Interviewer: The target is an Alteromonadales HAD-superfamily hydrolase, subfamily IA, variant 3: MHSNKQLLENPENNKYSVIIFDWDGTLMDSIDKIINCVIQAAKLSDILAPSPQAIRDIIGLSLDKAMEILFPMLSPAKQQQLIDAYRHQYTYLNKQNTPFYPGIKAWLKVLKQQGYLLAVATGKGRKGLDRQLLQYEVTDLFSITYCADETLSKPDPLMLNNILEALSINAEQALMIGDSSFDLEMANNANVDCIGVTYGVHSDAVLSQYKPIAILSDLPTQLWKYI

The starting minibinder is: DDLLAAGAGGFTRRQRRLARIAVLFIRAMGYSPDNFADIRDFVRRLVEENDPDLYERLKDYIDATTTAEELADLMAEVA

Co-folded model of the target and the binder:
Amino acid sequence: MHSNKQLLENPENNKYSVIIFDWDGTLMDSIDKIINCVIQAAKLSDILAPSPQAIRDIIGLSLDKAMEILFPMLSPAKQQQLIDAYRHQYTYLNKQNTPFYPGIKAWLKVLKQQGYLLAVATGKGRKGLDRQLLQYEVTDLFSITYCADETLSKPDPLMLNNILEALSINAEQALMIGDSSFDLEMANNANVDCIGVTYGVHSDAVLSQYKPIAILSDLPTQLWKYI
Amino acid sequence: DDLLAAGAGGFTRRQRRLARIAVLFIRAMGYSPDNFADIRDFVRRLVEENDPDLYERLKDYIDATTTAEELADLMAEVA
């Protein structure tokens, strides 16, 4: 079933109908909290914590995949215990603030007012994402959101293909924006154009390997010339 | 405000679009004295990143604003 082009007409002089975002590290200033929560979950479980860099490198994957990579010698049951401990740390014990990066919330409203559909494709679980959407009062900004517990983990293209199908949009009319190689590789696997950001999980050198249209340091001021 | 003195008597369609984006952003941030410096800095960067010639024409007018409402009015005259 191909998209209905009449329903997906872009604003004047614009290739893209939908802009698809990762959440943590792209829109939300949350990388430090994630790292600290993994470290504390490991410590409270009497397990040697991975280095901060090792933890940073897996941000963007589902928790299942992340724990398999960080703790490969642990049983699935022990990995699940760490997932539960991490979620408890993140939700209840760690009080670090994870705001939108500066200007992002206002900018998302402007993108919507300019006629773009907005979507989220995140390694975060559904309960975690819904909590933050409610907390920051942005649920209505996004036409659709997909979470890691609802699909295959990045970089599998299924998450993006599900978004495209739900919105009846061709891959050529979508733009993926992310801060990790997982985001950009997922976009490549789905034949979706991608843009990287400099301030998140992975370096410009890593992100450049996935042929992004651009790598930007500030979305609210720099994205407009690409869309 | 006399923006004809800021430029050669007019603004292009692309410059007017950029100014509309600026107005919408200012409104989305809200009008508060506490965040005006951040809003003005954002508008400077937005204009400079996307149209350096427009920025050179407007920068002194932007710098002269003292409230978000004044800045929105300035950008609305371009739009």
């Amino acid at each position: 079933m191909h998209s209905n082009k009449q329903l997906l007409e872009n604003p004047e002089n614009n290739k893209y109908s939908v802009i698809i975002f990762d959440w943590d590290g792209t829109l939300m200033d949350s990388i430090d909290k994630i790292i600290n929560c993994v470290i504390q979950a490991a410590k409270l479980s009497d397990i040697l914590a991975p280095s901060p860099q090792a933890i940073r490198d897996i941000i963007g994957l589902s928790l299942d995949k992340a724990m398999e990579i960080l703790f490969p010698m642990l049983s699935p049951a022990k990995q699940q215990q760490l997932i539960d401990a991490y979620r408890h740390q993140y939700t209840y014990l760690n009080k670090q603030n994870t705001p939108f990066y500066p200007g992002i919330k206002a900018w998302l409203k402007v993108l919507k007012q300019q006629g773009y559909l907005l979507a989220v494709a995140t390694g975060k679980g559904r309960k975690g994402l819904d909590r933050q959407l409610l907390q920051y009062e942005v649920t209505d900004l996004f036409s659709i959101t997909y979470c890691a517990d609802e699909t295959l983990s990045k970089p599998d293209p299924l998450m993006l293909n599900n978004i495209l199908e739900a919105l009846s949009i061709n891959a050529e009319q979508a733009l993926m924006i992310g801060d990790s190689s997982f985001d950009l590789e997922m976009a490549n696997n789905a034949n979706v154009d991608c843009i990287g950001v400099t301030y998140g999980v992975h370096s410009d050198a890593v992100l450049s390997q996935y042929k992004p249209i651009a790598i930007l340091s500030d979305l609210p001021t720099q994205l407009w010339k690409y869309i | 405000d006399d923006l004809l003195a800021a430029g050669a008597g007019g603004f292009t369609r692309r410059q007017r679009r950029l100014a509309r984006i600026a107005v919408l952003f200012i409104r989305a941030m809200g009008y508060s004295p506490d965040n005006f410096a951040d809003i003005r800095d954002f508008v400077r960067r937005l204009v400079e990143e996307n149209d350096p010639d427009l920025y050179e024409r407007l920068k002194d007018y932007i710098d002269a604003t003292t409230t978000a409402e004044e800045l929105a009015d300035l950008m609305a005259e371009v739009a």

Designer: All structures and binding changes here are computed predictions, not measurements.

Interviewer: Binder R13 touches target E12, I21 meets target Q114 and W224, and N50 hydrogen-bonds to the target's T221 backbone. With R13K, I21E and N50K, should we expect improvement?

Designer: No, expect a steep decline. No reliable binding pose emerges. A charge at 21 or a lost hydrogen bond at 50 might contribute.

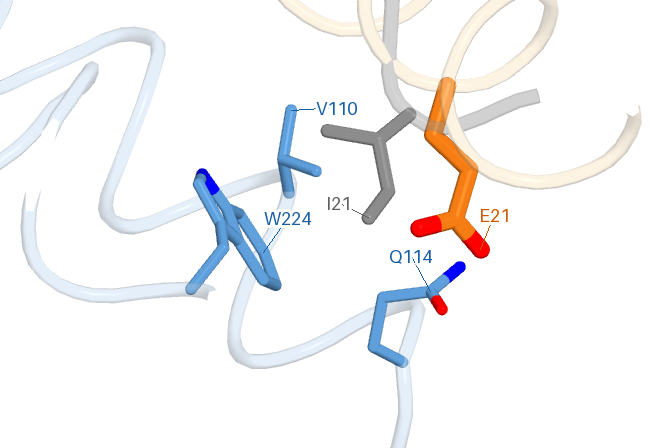
I21E overlaid on the earlier pose, with the old side chain gray, the new orange, and target V110, Q114 and W224 blue. Only one of the repeated predictions is pictured each time, with dashes for its possible hydrogen bonds; the description keeps to bonds found in a majority of the models.

Interviewer: Do I21R, beside target Q114 and W224, and E69R, without steady target contact, make a better or worse binder?

Designer: A better one, by prediction, and it becomes our template. R21 keeps both contacts and hydrogen-bonds to target Q114, while R69 stays unengaged. Arginine's long stem and polar tip may suit this spot, though neither mutation is isolated.

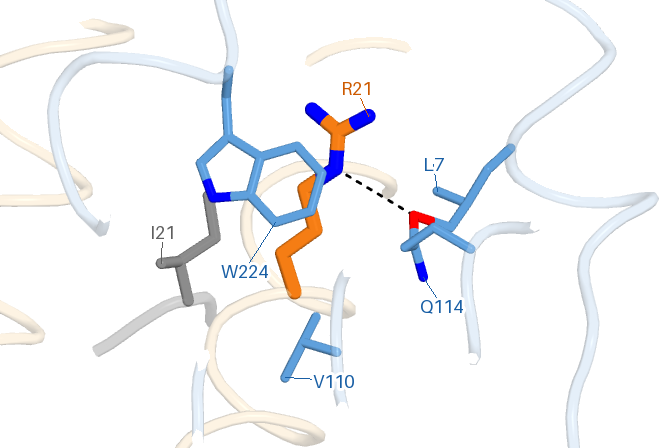
I21R beside target V110, Q114 and W224.

Interviewer: Binder L24 rests on target V110 and Q113, F25 covers target G103, A106 and W107, and R45 forms a salt bridge with target D218. What is your estimate for L24P, F25Q and R45Q?

Designer: Much weaker predicted binding, with no dependable pose. Proline may disrupt helix 2, while the glutamines remove an aromatic ring and a charge pair.

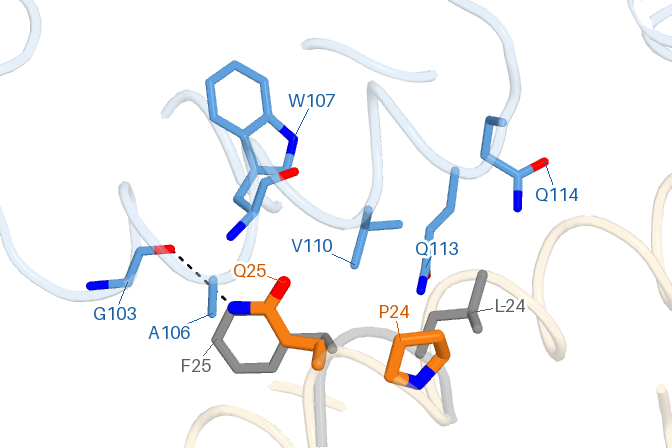
F25Q and L24P near target A106, W107, V110 and Q113.

Interviewer: Binder R20 lacks steady contact, R21 hydrogen-bonds to target Q114, and F25 lies against target W107. Should R20S, R21E and F25E improve things?

Designer: No, expect a large decline. The variant has no convincing placement, perhaps because carboxylates are costly to bury against nonpolar surfaces.

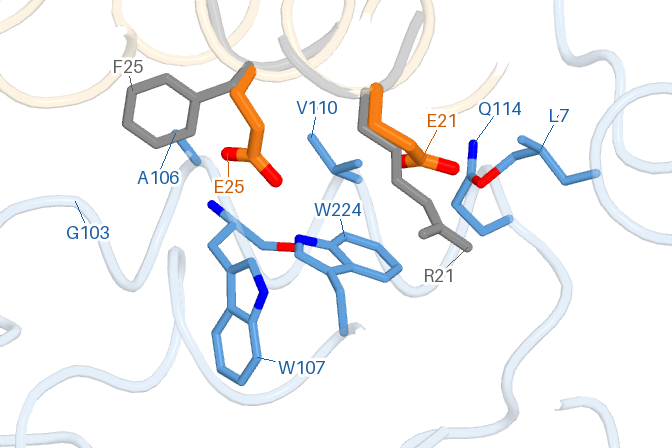
R21E and F25E overlaid on the earlier pose, near target W107, Q114 and W224.

Interviewer: R21I and F25Y alter those same two contacts, and V47F changes a residue without steady target contact. Better or worse?

Designer: Better in the prediction, so this is the new template. I21 touches target W224 but gives up Q114, Y25 covers target G103, A106 and W107, and F47 stays unengaged. Tyrosine preserves the aromatic packing, but the contacts don't explain the gain.

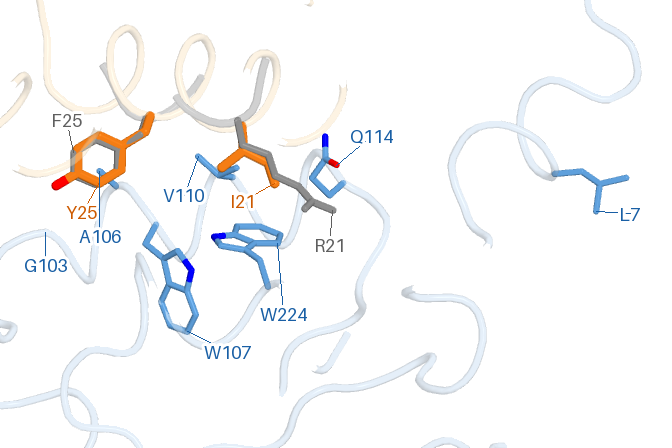
F25Y and R21I near target A106, W107, Q114 and W224.

Interviewer: Binder Y25 covers that patch, and A28 meets target A106 and K109. Would Y25S with A28S strengthen, weaken or preserve binding?

Designer: Weaken it, by this prediction. S25 only grazes target V110, and binder M29 loses target A106. New hydrogen bonds, from S28 and N50 to the target backbone at A106 and K225, apparently cannot replace the lost packing.

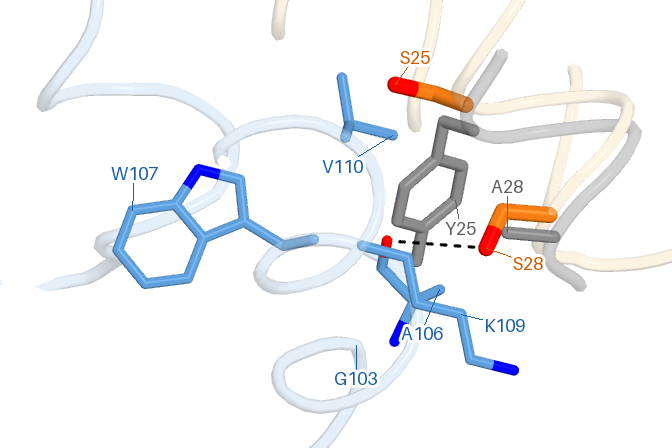
A28S and Y25S near target A106, W107, K109 and V110.

Interviewer: Should we expect improvement from Y25F on the same patch, plus D2S and E77R at positions without steady contacts?

Designer: No, a decline is expected. F25 keeps target G103 and A106 but loses W107, while S2 and R77 remain unengaged. Tyrosine may fit better, although phenylalanine reaches W107 in other variants, and the charge changes could matter.

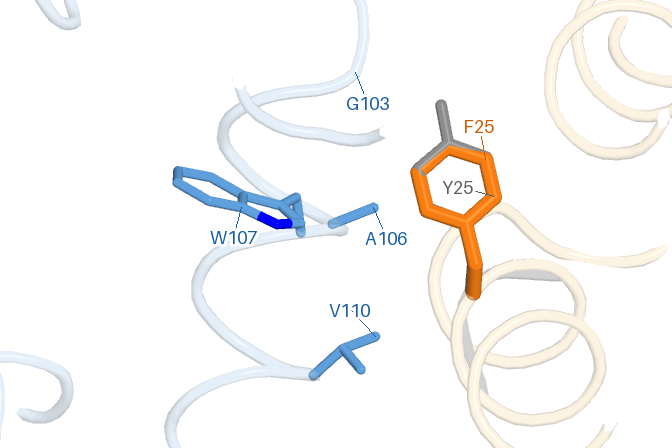
Y25F beside target G103, A106 and W107.

Interviewer: Binder R14 grazes target E12 and K225, R17 hydrogen-bonds to target Y116, and M29 touches target A106. How do you assess R14Q, R17K and M29E?

Designer: Predicted binding stays comparable, so the template stands. Q14 has no steady partner, K17 brushes target Q114, and E29 still meets target A106. These positions seem to have some latitude.

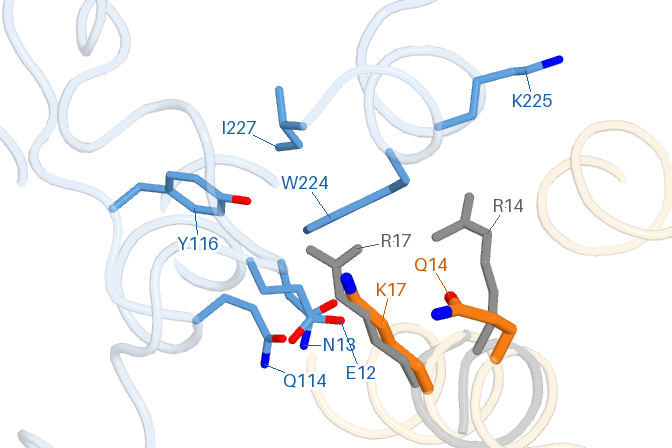
R17K and R14Q near target E12, Q114, Y116 and K225.

Interviewer: Binder R20 now brushes target Q114, while R44 and T66 lack steady contacts. What is your estimate for R20K, R44Y and T66K?

Designer: Stronger predicted binding, and all three enter the template. K20 still brushes target Q114 and the others remain unengaged, so the contacts offer no explanation.

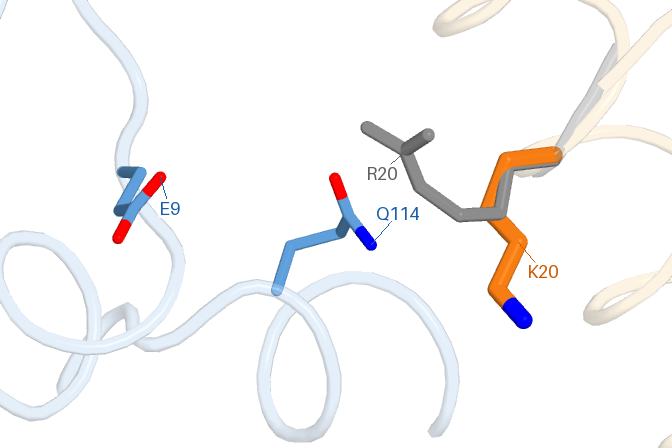
R20K near target E9 and Q114.

Interviewer: Binder L24 and Y25 lie along the target's G103 to Q113 stretch, and E49 hydrogen-bonds to target Q222 and K225. Should L24I, Y25R and E49R help?

Designer: No, expect a sharp decline, with no trustworthy pose. Arginine may suit the nonpolar patch poorly at 25 and repel target K225 at 49, while isoleucine reshapes position 24.

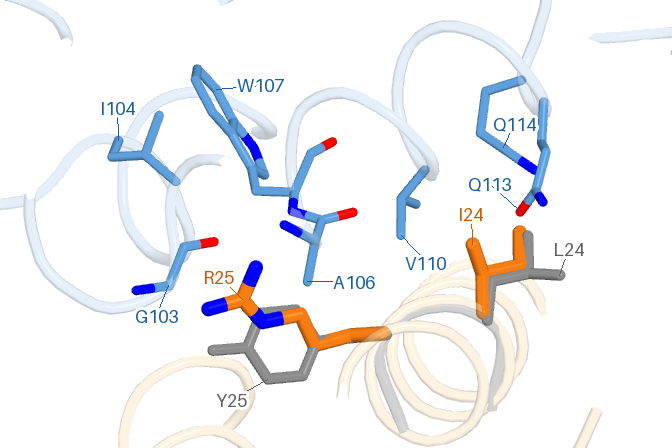
Y25R and L24I overlaid on the earlier pose, near target A106, W107, V110 and Q113.

Interviewer: Binder R14 grazes target E12, Y25 covers the target's W107 patch, and F42 rests on target P220 and T221. Is a variant with R14K, Y25S and F42W better or worse?

Designer: Far worse, as modelled. K14 settles against target E12 and W42 keeps both partners, but S25 merely brushes target V110. Binder A28 loses target K109, and M29 loses target A106. Both serine variants suggest that the ring helps seat its neighbours.

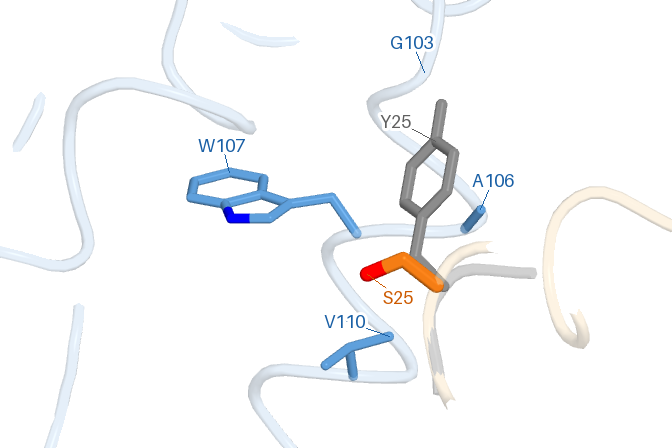
Y25S near target G103, A106, W107 and V110.

Interviewer: Binder R17 skims several target residues, including Y116, L24 meets target V110 and Q113, and Y25 covers its usual patch. What would R17T, L24F and Y25F do to binding?

Designer: Weaken it greatly, by prediction. T17 touches target L7 and L8, and both phenylalanines keep their positions' partners. The contacts leave the drop unexplained, though extra bulk at 24 might fit poorly.

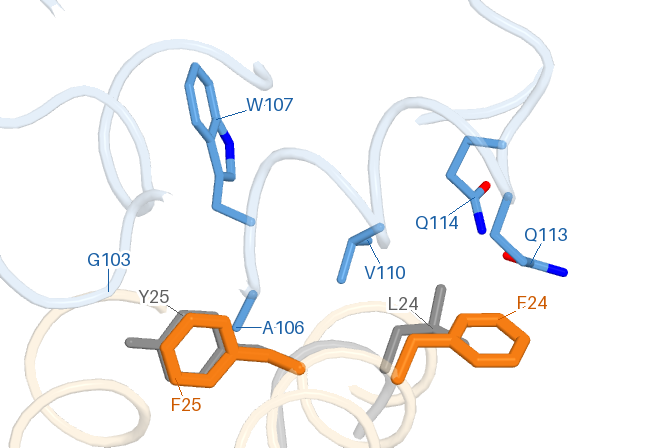
Y25F and L24F near target A106, W107, V110 and Q113.

Interviewer: Binder A28 meets target A106 and K109, F42 meets target P220 and T221, and N50 hydrogen-bonds to that threonine's backbone. Should we expect gains from A28W, F42W and N50H?

Designer: No, expect a large loss. Yet the old contacts persist, W28 and W42 add hydrogen bonds to target Q113 and the P220 backbone, and H50 reaches target Q222, W224 and K225. These contacts don't account for the result; the larger side chains may strain the fit.

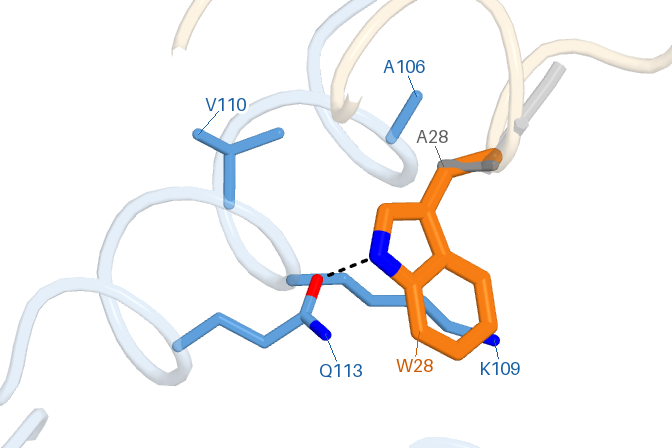
A28W near target A106, K109 and Q113.

Interviewer: Take L24V, against target V110 and Q113, with N50R, at the target's T221 backbone. A better or worse binder?

Designer: A much worse one is predicted, without a credible pose. Valine is shorter and less suited to helices than leucine, and arginine may be too long for asparagine's hydrogen bond. Either could be responsible.

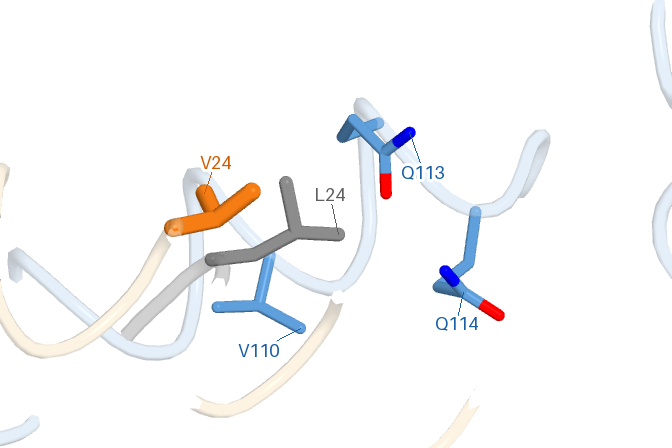
L24V near target V110, Q113 and Q114.

Interviewer: Binder R17 skims target Y116 and nearby residues, and A28 sits against target A106 and K109. What is your estimate for R17A with A28G?

Designer: Much weaker computed binding. A17 touches target L8, and G28 hardly reaches target A106. Glycine removes a packing methyl group and may loosen the helix, though losing arginine could also matter.

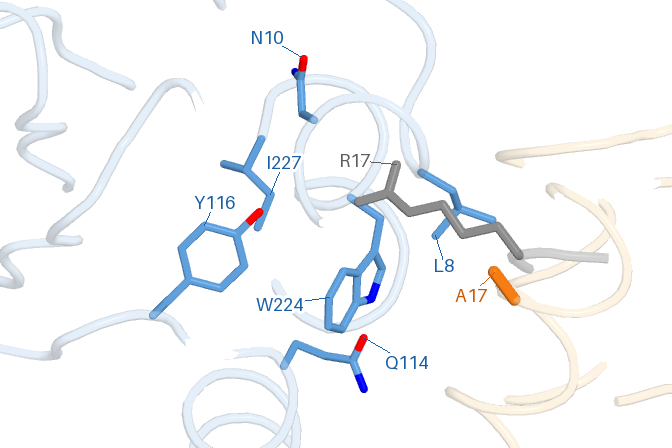
R17A near target L8, N10, Y116 and W224.

Interviewer: Which design comes out best overall?

Designer: The template carrying R20K, F25Y, R44Y, V47F, T66K and E69R, predicted to be far better than the start: DDLLAAGAGGFTRRQRRLAKIAVLYIRAMGYSPDNFADIRDFVYRLFEENDPDLYERLKDYIDATKTARELADLMAEVA

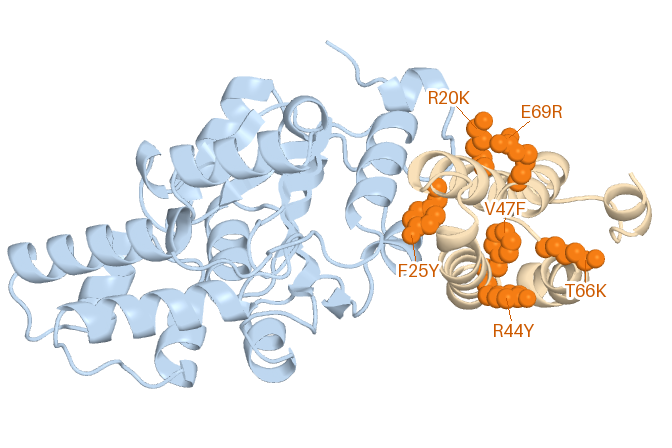
The final complex, with the target pale blue, the binder pale orange, and side chains that differ from the start as orange spheres.

Interviewer: What does this target want from a binder?

Designer: The predictions favor nonpolar packing from binder helix 2: I21 on target W224, leucine at 24 on target V110 and Q113, an aromatic at 25, probably tyrosine, over target G103, A106 and W107, and a small alanine at 28 against target A106 and K109. Position 21 also accommodates arginine, and 29 appears to accept glutamate in place of methionine.

On helix 3, they favor keeping hydrophobic F42 and L46 around target T221, alongside three polar links: R45 to target D218, E49 to target Q222 and K225, and N50 to the target's T221 backbone.

They disfavor variants with glutamate at 21, a replacement for L24 or N50, no ring at 25, a larger or smaller residue at 28, or tryptophan at 42. Because these mutations come in combinations, each preference is an inference, and extra contacts alone do not ensure better predicted binding.